The target was Gp24, a structural cement protein from Corallococcus, or possibly one domain of it. The binding site combined helical stretches carrying exposed tyrosines, loops near the N-terminus, and a few strand residues.

Target sequence: MQTTIPQYQMERGFPGQLAEHDTPQRIVSRFNAESTAAIPWGVLVAEDTTSAQGVKLLAAATDKVAGVTVYSARHGYEAYAGTGLKPKEILNVLAQGAVLVRVEQAVVKGDRAFARFAGTGQKGGFRKDADTANAVELKGAMYLTSAAANGIAVLLLDANTIRAGQA

Starting 77-residue minibinder: SAAAEAAREAAVLNQIDFLEYQVRRAARGERISVRKLERLLRKIEKNAGRRQYERARRRFDEGARRIERIERERRRQ

Folding the sequences together gives this model.
């Protein structure tokens, strides 16, 4: 007998997927303000200082955090595969709430979150330490689940993470 | 460079996770065979392990088009 649903369910999602959590969710439309670089989903982005609604890849520890890029079905499935949203394209940024992210190293539930701005790896990628001086702590953010290196964890951003910047 | 390579590897891992999720969602919706799509996922994983990122991307695009077609057809019924 053939079934319409697999006998097992994989509950793993993908980076940039919103997660259910008992907390307020704030998503804001922004645009990619990079001159040439695409911005992938599920990464931390910084405010662009020259526009009201632009965001850029995290490039310095002192950048003001805008939030995490989230995927919306209106972009189509093929758009997910590329290097991300191209300059000038509209993207959704989660400023408060929970989102699935890829972690560079193993994390455990409750670990503090760090975002990469330099070195080897995705700018705006997630870790649990500073990688010497290549990632900055996102105060007020934490992982809600455990994950292996290169796995997916649920990241919580609270309102203070965005308001406080990267202190 | 090492940074560019790491970014490409992360992108392929993201592609795999995304397509797998969407295949599972599509399978839950009605009686369909996911065997062809699962085979495509294995090929993408093989391409990633061999650092064949353009081929992985083309196969992702094929899978994405198939799933979107299935979803569009359902909305018309």
């Amino acid at each position: 007998m053939q079934t319409t649903i697999p006998q097992y369910q994989m509950e793993r999602g993908f980076p940039g997927q919103l997660a259910e959590h008992d907390t307020p969710q704030r998503i804001v439309s922004r645009f990619n303000a990079e001159s040439t670089a695409a911005i992938p989903w599920g990464v931390l982005v910084a405010e662009d200082t020259t526009s009201a609604q632009g965001v850029k890849l995290l490039a310095a520890a002192t950048d003001k955090v805008a939030g995490v890029t989230v995927y919306s079905a209106r972009h189509g499935y093929e758009a997910y595969a590329g290097t991300g949203l191209k300059p000038k394209e509209i993207l959704n940024v989660l400023a408060q709430g929970a989102v699935l992210v890829r972690v560079e190293q193993a994390v455990v539930k409750g670990d503090r979150a760090f975002a990469r701005f330099a070195g080897t790896g995705q700018k705006g990628g997630f870790r649990k330490d500073a990688d010497t001086a290549n990632a900055v702590e996102l105060k007020g953010a934490m992982y809600l689940t455990s994950a292996a290196a290169n796995g997916i964890a649920v990241l919580l951003l609270d309102a203070n993470t965005i308001r406080a910047g990267q202190a | 460079s090492a940074a560019a390579e790491a970014a490409r590897e992360a992108a392929v891992l993201n592609q795999i996770d995304f397509l797998e999720y969407q295949v599972r969602r599509a399978a839950r919706g009605e009686r369909i065979s996911v065997r062809k799509l699962e085979r495509l996922l294995r090929k993408i994983e093989k391409n990633a392990g061999r650092r064949q990122y353009e081929r992985a991307r083309r196969r992702f695009d094929e899978g994405a088009r198939r799933i979107e077609r299935i979803e569009r057809e359902r909305r018309r019924q």

All structures and binding effects here were computed, not measured in a laboratory. The starting binder's first helix lay against the target's Arg12, Phe14, Tyr71, Tyr77, Tyr80 and Arg102, while its third helix met Tyr77, Glu78 and Ala81. Every swap was in the binder, made on the best design so far.

Trial 1 was D17W+R57Y. Asp17, in the first helix, had formed salt bridges with the target's Arg12 and Arg102 and touched Phe14 and Ile152, while Arg57, in the third, had rested on target Ala81. The variant was predicted to bind far more weakly than the starting design. It could not be placed reliably on the target. Tryptophan may have been too bulky, though the tyrosine could also have contributed.

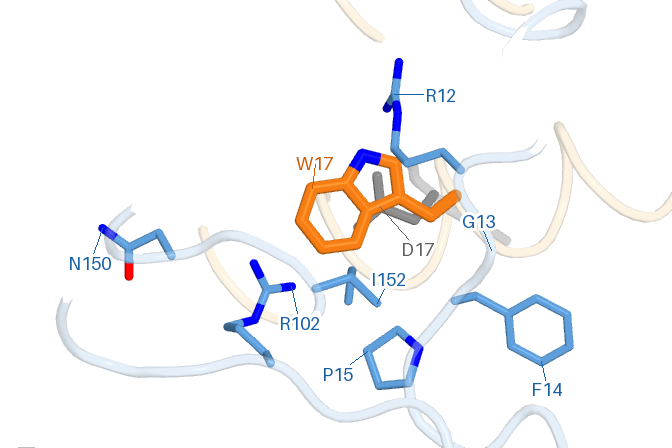
D17W near target Arg12, Phe14 and Arg102, with the old side chain gray, the new one orange and target residues blue. These views use one predicted model apiece and draw its polar contacts as dashes; some don't hold up in repeat predictions, and the text doesn't count them.

Trial 2 was A7E+D17S, replacing Ala7, a first-helix residue with no consistent target contact, and the same salt-bridging Asp17. Carrying these, the design was predicted to be a stronger binder, and it became the best design so far. Ser17 kept target Phe14 and hydrogen-bonded to Arg102, Glu7 grazed target Gln122, and the binder's Phe60 lost touch with target Tyr77. A small polar group may cost less to bury than a carboxylate, but neither swap was tested alone.

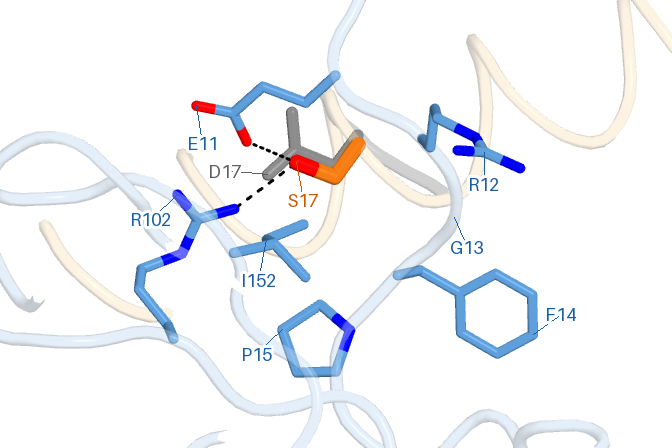
D17S beside target Arg12, Phe14 and Arg102.

Trial 3 was A64I, where the third-helix alanine had sat against target Tyr77 and Glu78. Binding was expected to hold, and the swap was not kept. Ile64 touched only Tyr77, and the binder's Phe60 and Arg65 lost a contact and a salt bridge, respectively, with Glu78. The extra bulk apparently rearranged this patch without improving it.

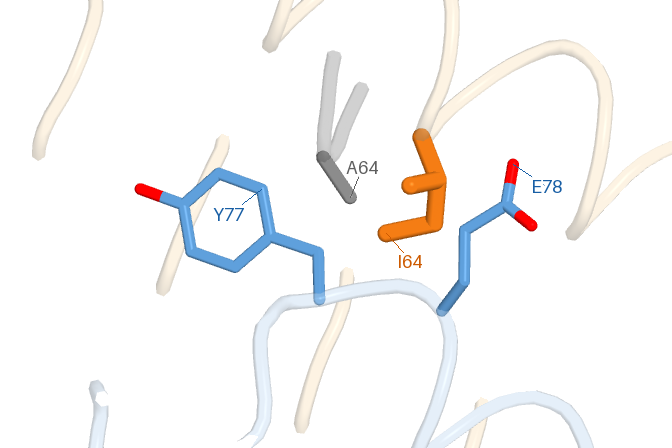
A64I with target Tyr77 and Glu78.

Trial 4 was E7A+F18Y. Glu7 had only brushed target Gln122, whereas Phe18, in the first helix, had nestled among target Phe14, Tyr71, Tyr77 and Tyr80. Against the best design so far, the variant was predicted to bind more weakly. Ala7 still brushed Gln122, and Tyr18 kept the aromatic neighbors and added a hydrogen bond to Tyr71. However, the binder moved, its Gln22 leaving Tyr77 and its Phe60 leaving Glu78. Accommodating the hydroxyl may have cost more than the bond returned, although E7A could share responsibility.

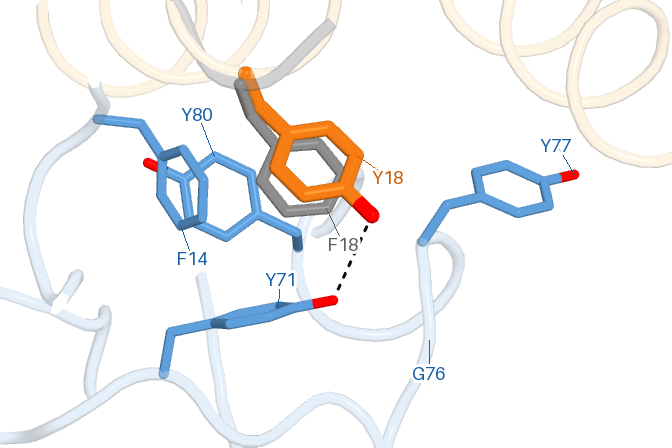
F18Y among target Phe14, Tyr71, Tyr77 and Tyr80.

Trial 5 was Q22W+E68V. Gln22, in the first helix, and Glu68, in the third, had both touched target Tyr77 and hydrogen-bonded to it, Glu68 through the tyrosine's backbone. With this pair, the design was modelled as a weaker binder. Both new side chains still met Tyr77, but those hydrogen bonds disappeared, as did one from the binder's Glu71. Stripping several polar partners from the tyrosine at once may have been too costly.

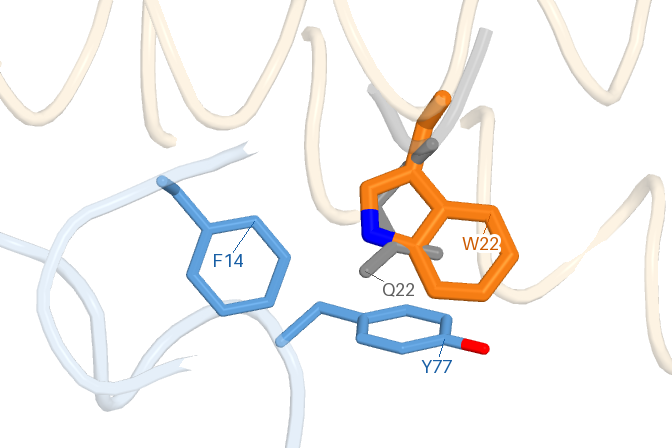
Q22W near target Phe14 and Tyr77.

Trial 6 was Q22M+A64V, changing the glutamine bonded to target Tyr77 and the alanine against Tyr77 and Glu78. The model expected binding to fall. The binder settled differently, with Met22 making no lasting contact, Val64 touching only Tyr77, and its Phe60 and Arg65 parting from Glu78. Ile64 had caused similar Glu78 losses without a penalty, so the lost contact at position 22 was a plausible, unproven cause.

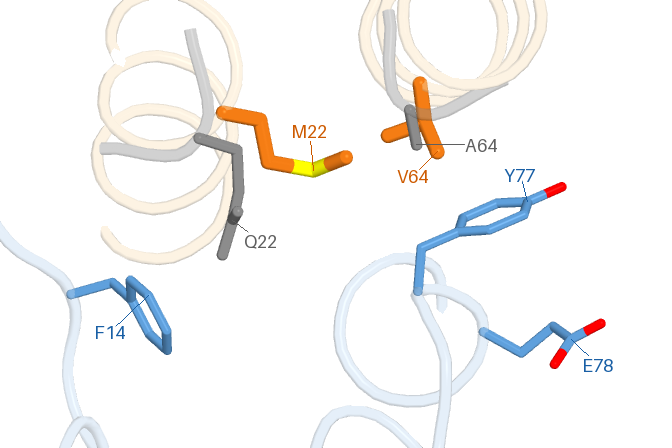
Q22M+A64V with target Phe14, Tyr77 and Glu78.

Trial 7 was R42Y+I67V. Arg42, in the second helix, had no regular target partner, and Ile67, in the third, had leaned on target Tyr77. The variant and the best design so far were predicted to bind about equally, so neither swap was kept. Neither new residue engaged the target, and the binder repositioned. Its Lys36 and Leu37 reached Tyr77 and its Arg39 paired with Glu78, perhaps offsetting contacts lost by its Arg57 and Phe60.

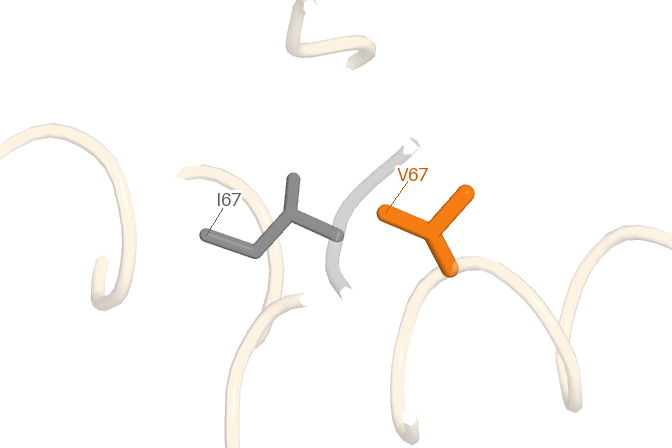
I67V, with the old binder laid onto the new pose and no target residue close enough to draw.

Trial 8 was F18S alone, replacing the ring surrounded by target Phe14, Tyr71, Tyr77 and Tyr80. Carrying it, the design was predicted to be a far weaker binder. No dependable binding arrangement emerged. Serine presumably left the aromatic pocket unfilled, and this single swap was the clearest evidence that Phe18 anchored the interface.

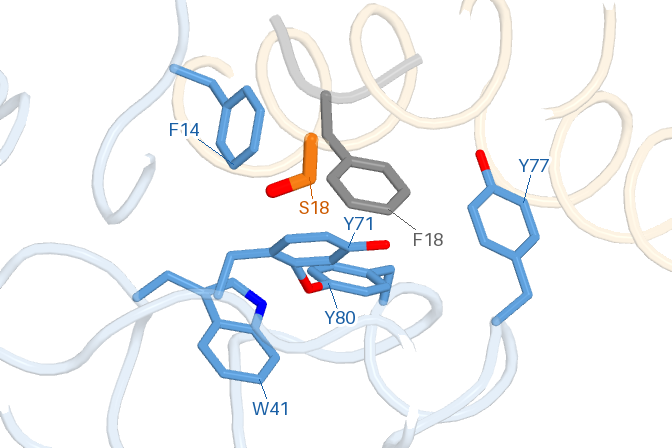
F18S with target Phe14, Trp41, Tyr71, Tyr77 and Tyr80.

Trial 9 was D61E, where the third-helix aspartate had touched the like-charged target Glu78. The model expected binding to stay level, and Asp61 remained. Glu61 reached target Ala81 but was still close to Glu78, so lengthening the side chain probably left any repulsion in place.

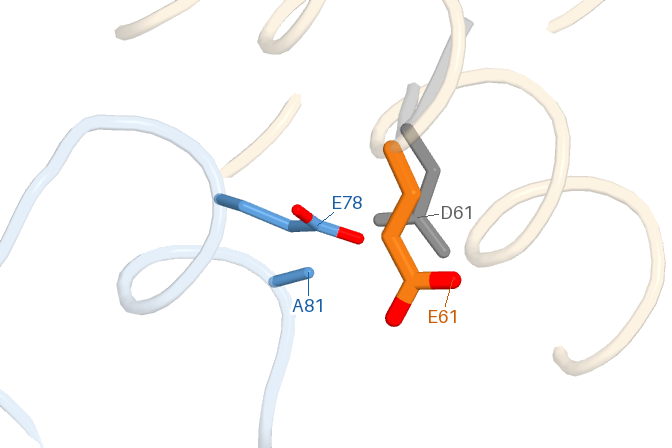
D61E beside target Glu78 and Ala81.

Trial 10 was E68K, replacing the glutamate that lay against target Tyr77 and bonded to its backbone. Compared with the best design so far, predicted binding was about the same, and the swap was dropped. Lys68 still touched Tyr77 and formed a salt bridge with Glu78, but the backbone bond and the binder's Arg65 bridge to Glu78 were lost. It seemed to trade one ion pair for another.

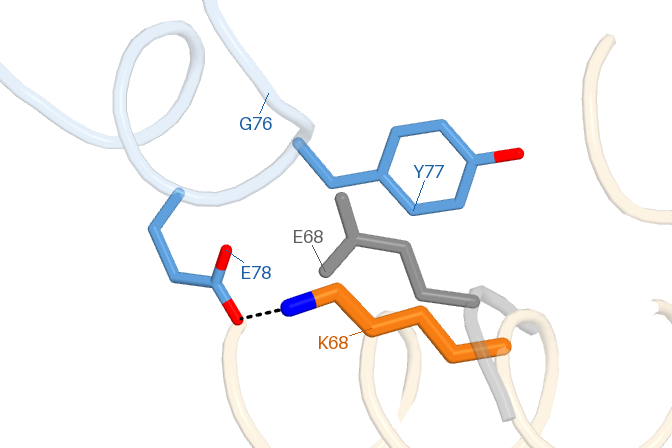
E68K near target Gly76, Tyr77 and Glu78.

Trial 11 was L13Y+F18L. Leu13, in the first helix, had touched target Arg102 and Asn150, with a backbone hydrogen bond to Arg102, while Phe18 had occupied the aromatic pocket. With both swaps, the design was modelled as a far weaker binder. Its position on the target was uncertain. Leucine may have been a poor stand-in for a flat ring, and tyrosine too large at position 13, but their effects could not be separated.

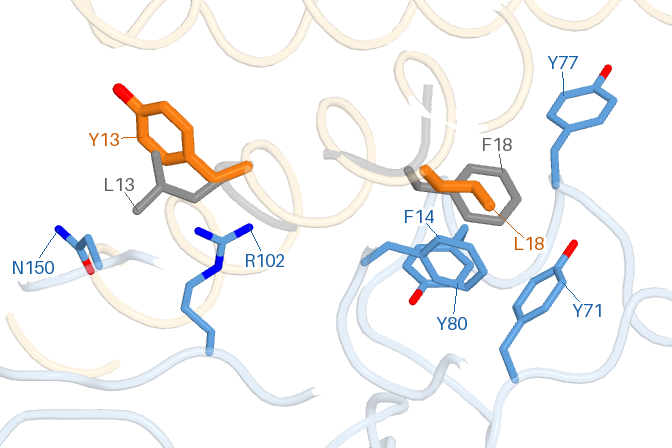
L13Y+F18L with target Phe14, Tyr71, Tyr77, Tyr80, Arg102 and Asn150.

Trial 12 was Q22L+I32V. Gln22 had hydrogen-bonded to target Tyr77, and Ile32 sat in a loop without sustained target contact. The model expected binding to rise, making this the best design so far. Leu22 lay against Tyr77 without the hydrogen bond, and Val32 stayed out of the interface. That bond was evidently dispensable. Helix-favoring leucine may have fitted the ring better than bulky tryptophan or flexible methionine, though each came with a second swap.

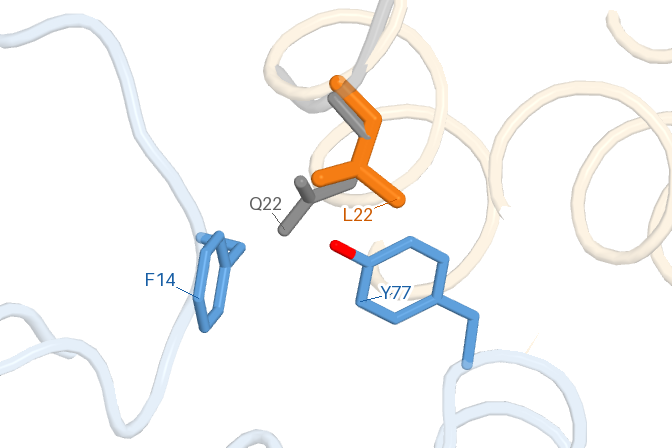
Q22L near target Phe14 and Tyr77.

Trial 13 was L13F+F60Y. Leu13 had contacted target Arg102 and Asn150, and Phe60, in the third helix, had covered target Glu78 and Ala81. The variant was predicted to bind more weakly than the best design so far. Phe13 kept Arg102 but lost Asn150, and Tyr60 gave up Glu78 while bonding to the Tyr77 backbone. The binder's Tyr21 also lost its hydrogen bond to target Gln17. Either larger side chain might have disturbed the fit.

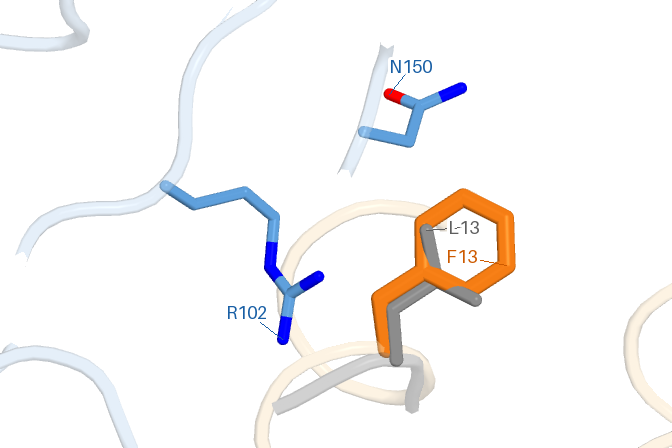
L13F beside target Arg102 and Asn150.

Trial 14 was V23I, at a first-helix position with no persistent target contact. Carrying it, the design was predicted to be a stronger binder, and it became the best design so far. Ile23 did not engage the target either, so the contacts offered no explanation. Better packing within the binder was one possibility.

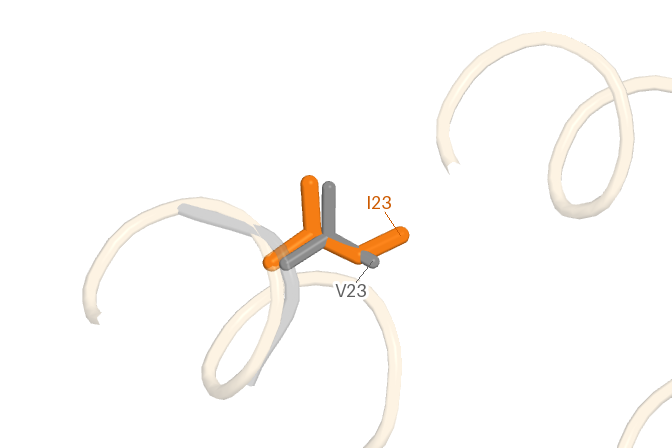
V23I, with no target residue close enough to draw.

Trial 15 was F18Y+E45K, changing the phenylalanine in the target's aromatic pocket and a second-helix glutamate outside the interface. The model expected binding to fall sharply. Tyr18 again bonded to target Tyr71, and Lys45 found no partner. The binder's Gln15 and Phe60 gained contacts with target Tyr80, but its Gln15, Tyr21 and Leu22 lost close contact with target Ala81, Gln17 and Tyr77, respectively. Both Tyr18 variants thus pulled position 22 off Tyr77, implicating the hydroxyl, though E45K may have added to the drop.

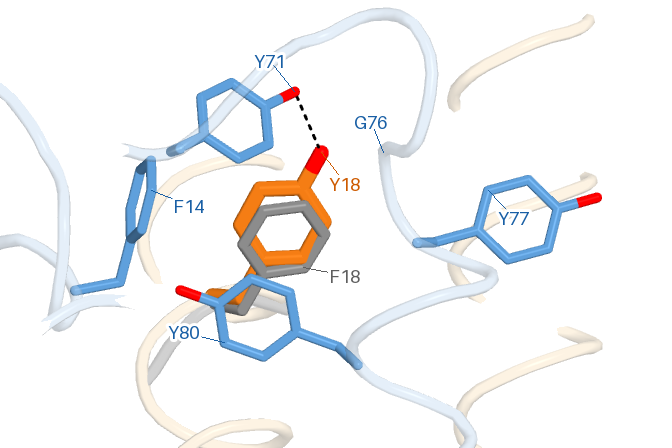
F18Y with target Phe14, Tyr71, Gly76, Tyr77 and Tyr80.

The best design overall came from trial 14 and carried A7E+D17S+Q22L+V23I+I32V. It had a confidently modelled interface and was predicted to bind far better than the start.

Final sequence: SAAAEAEREAAVLNQISFLEYLIRRAARGERVSVRKLERLLRKIEKNAGRRQYERARRRFDEGARRIERIERERRRQ

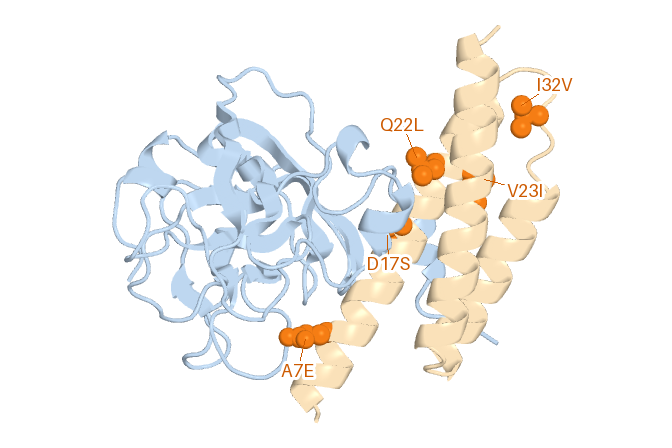
The final complex, with the target pale blue, the binder pale orange and side chains that differ from the start as orange spheres.

Above all, the predictions favored phenylalanine at binder position 18, filling the pocket formed by target Phe14, Tyr71, Tyr77 and Tyr80. Around target Arg102, they favored Leu13 and a small polar Ser17, alongside the untested, hydrogen-bonding Asn14. The binder's Tyr21, also untested, lay against target Phe14 and bonded to Gln17.

Target Tyr77 was best served by a mixed surround, with the binder's Leu22, Ala64 and Ile67 providing nonpolar contact and its Arg25, Glu68 and Glu71 providing hydrogen bonds. The binder's Phe60 covered target Glu78 and Ala81, and its Arg65 paired with Glu78, though swaps at positions 61, 64 and 68 showed that this edge tolerated change. Away from the interface, isoleucine was preferred at position 23.

The predictions argued against shrinking Phe18 or adding a hydroxyl to it. More tentatively, since these swaps came in pairs, they disfavored aromatic side chains at positions 13 and 17, tryptophan or methionine at 22, and tyrosine at 60. An added hydrogen bond or salt bridge brought no predicted gain when neighboring contacts were lost along the way.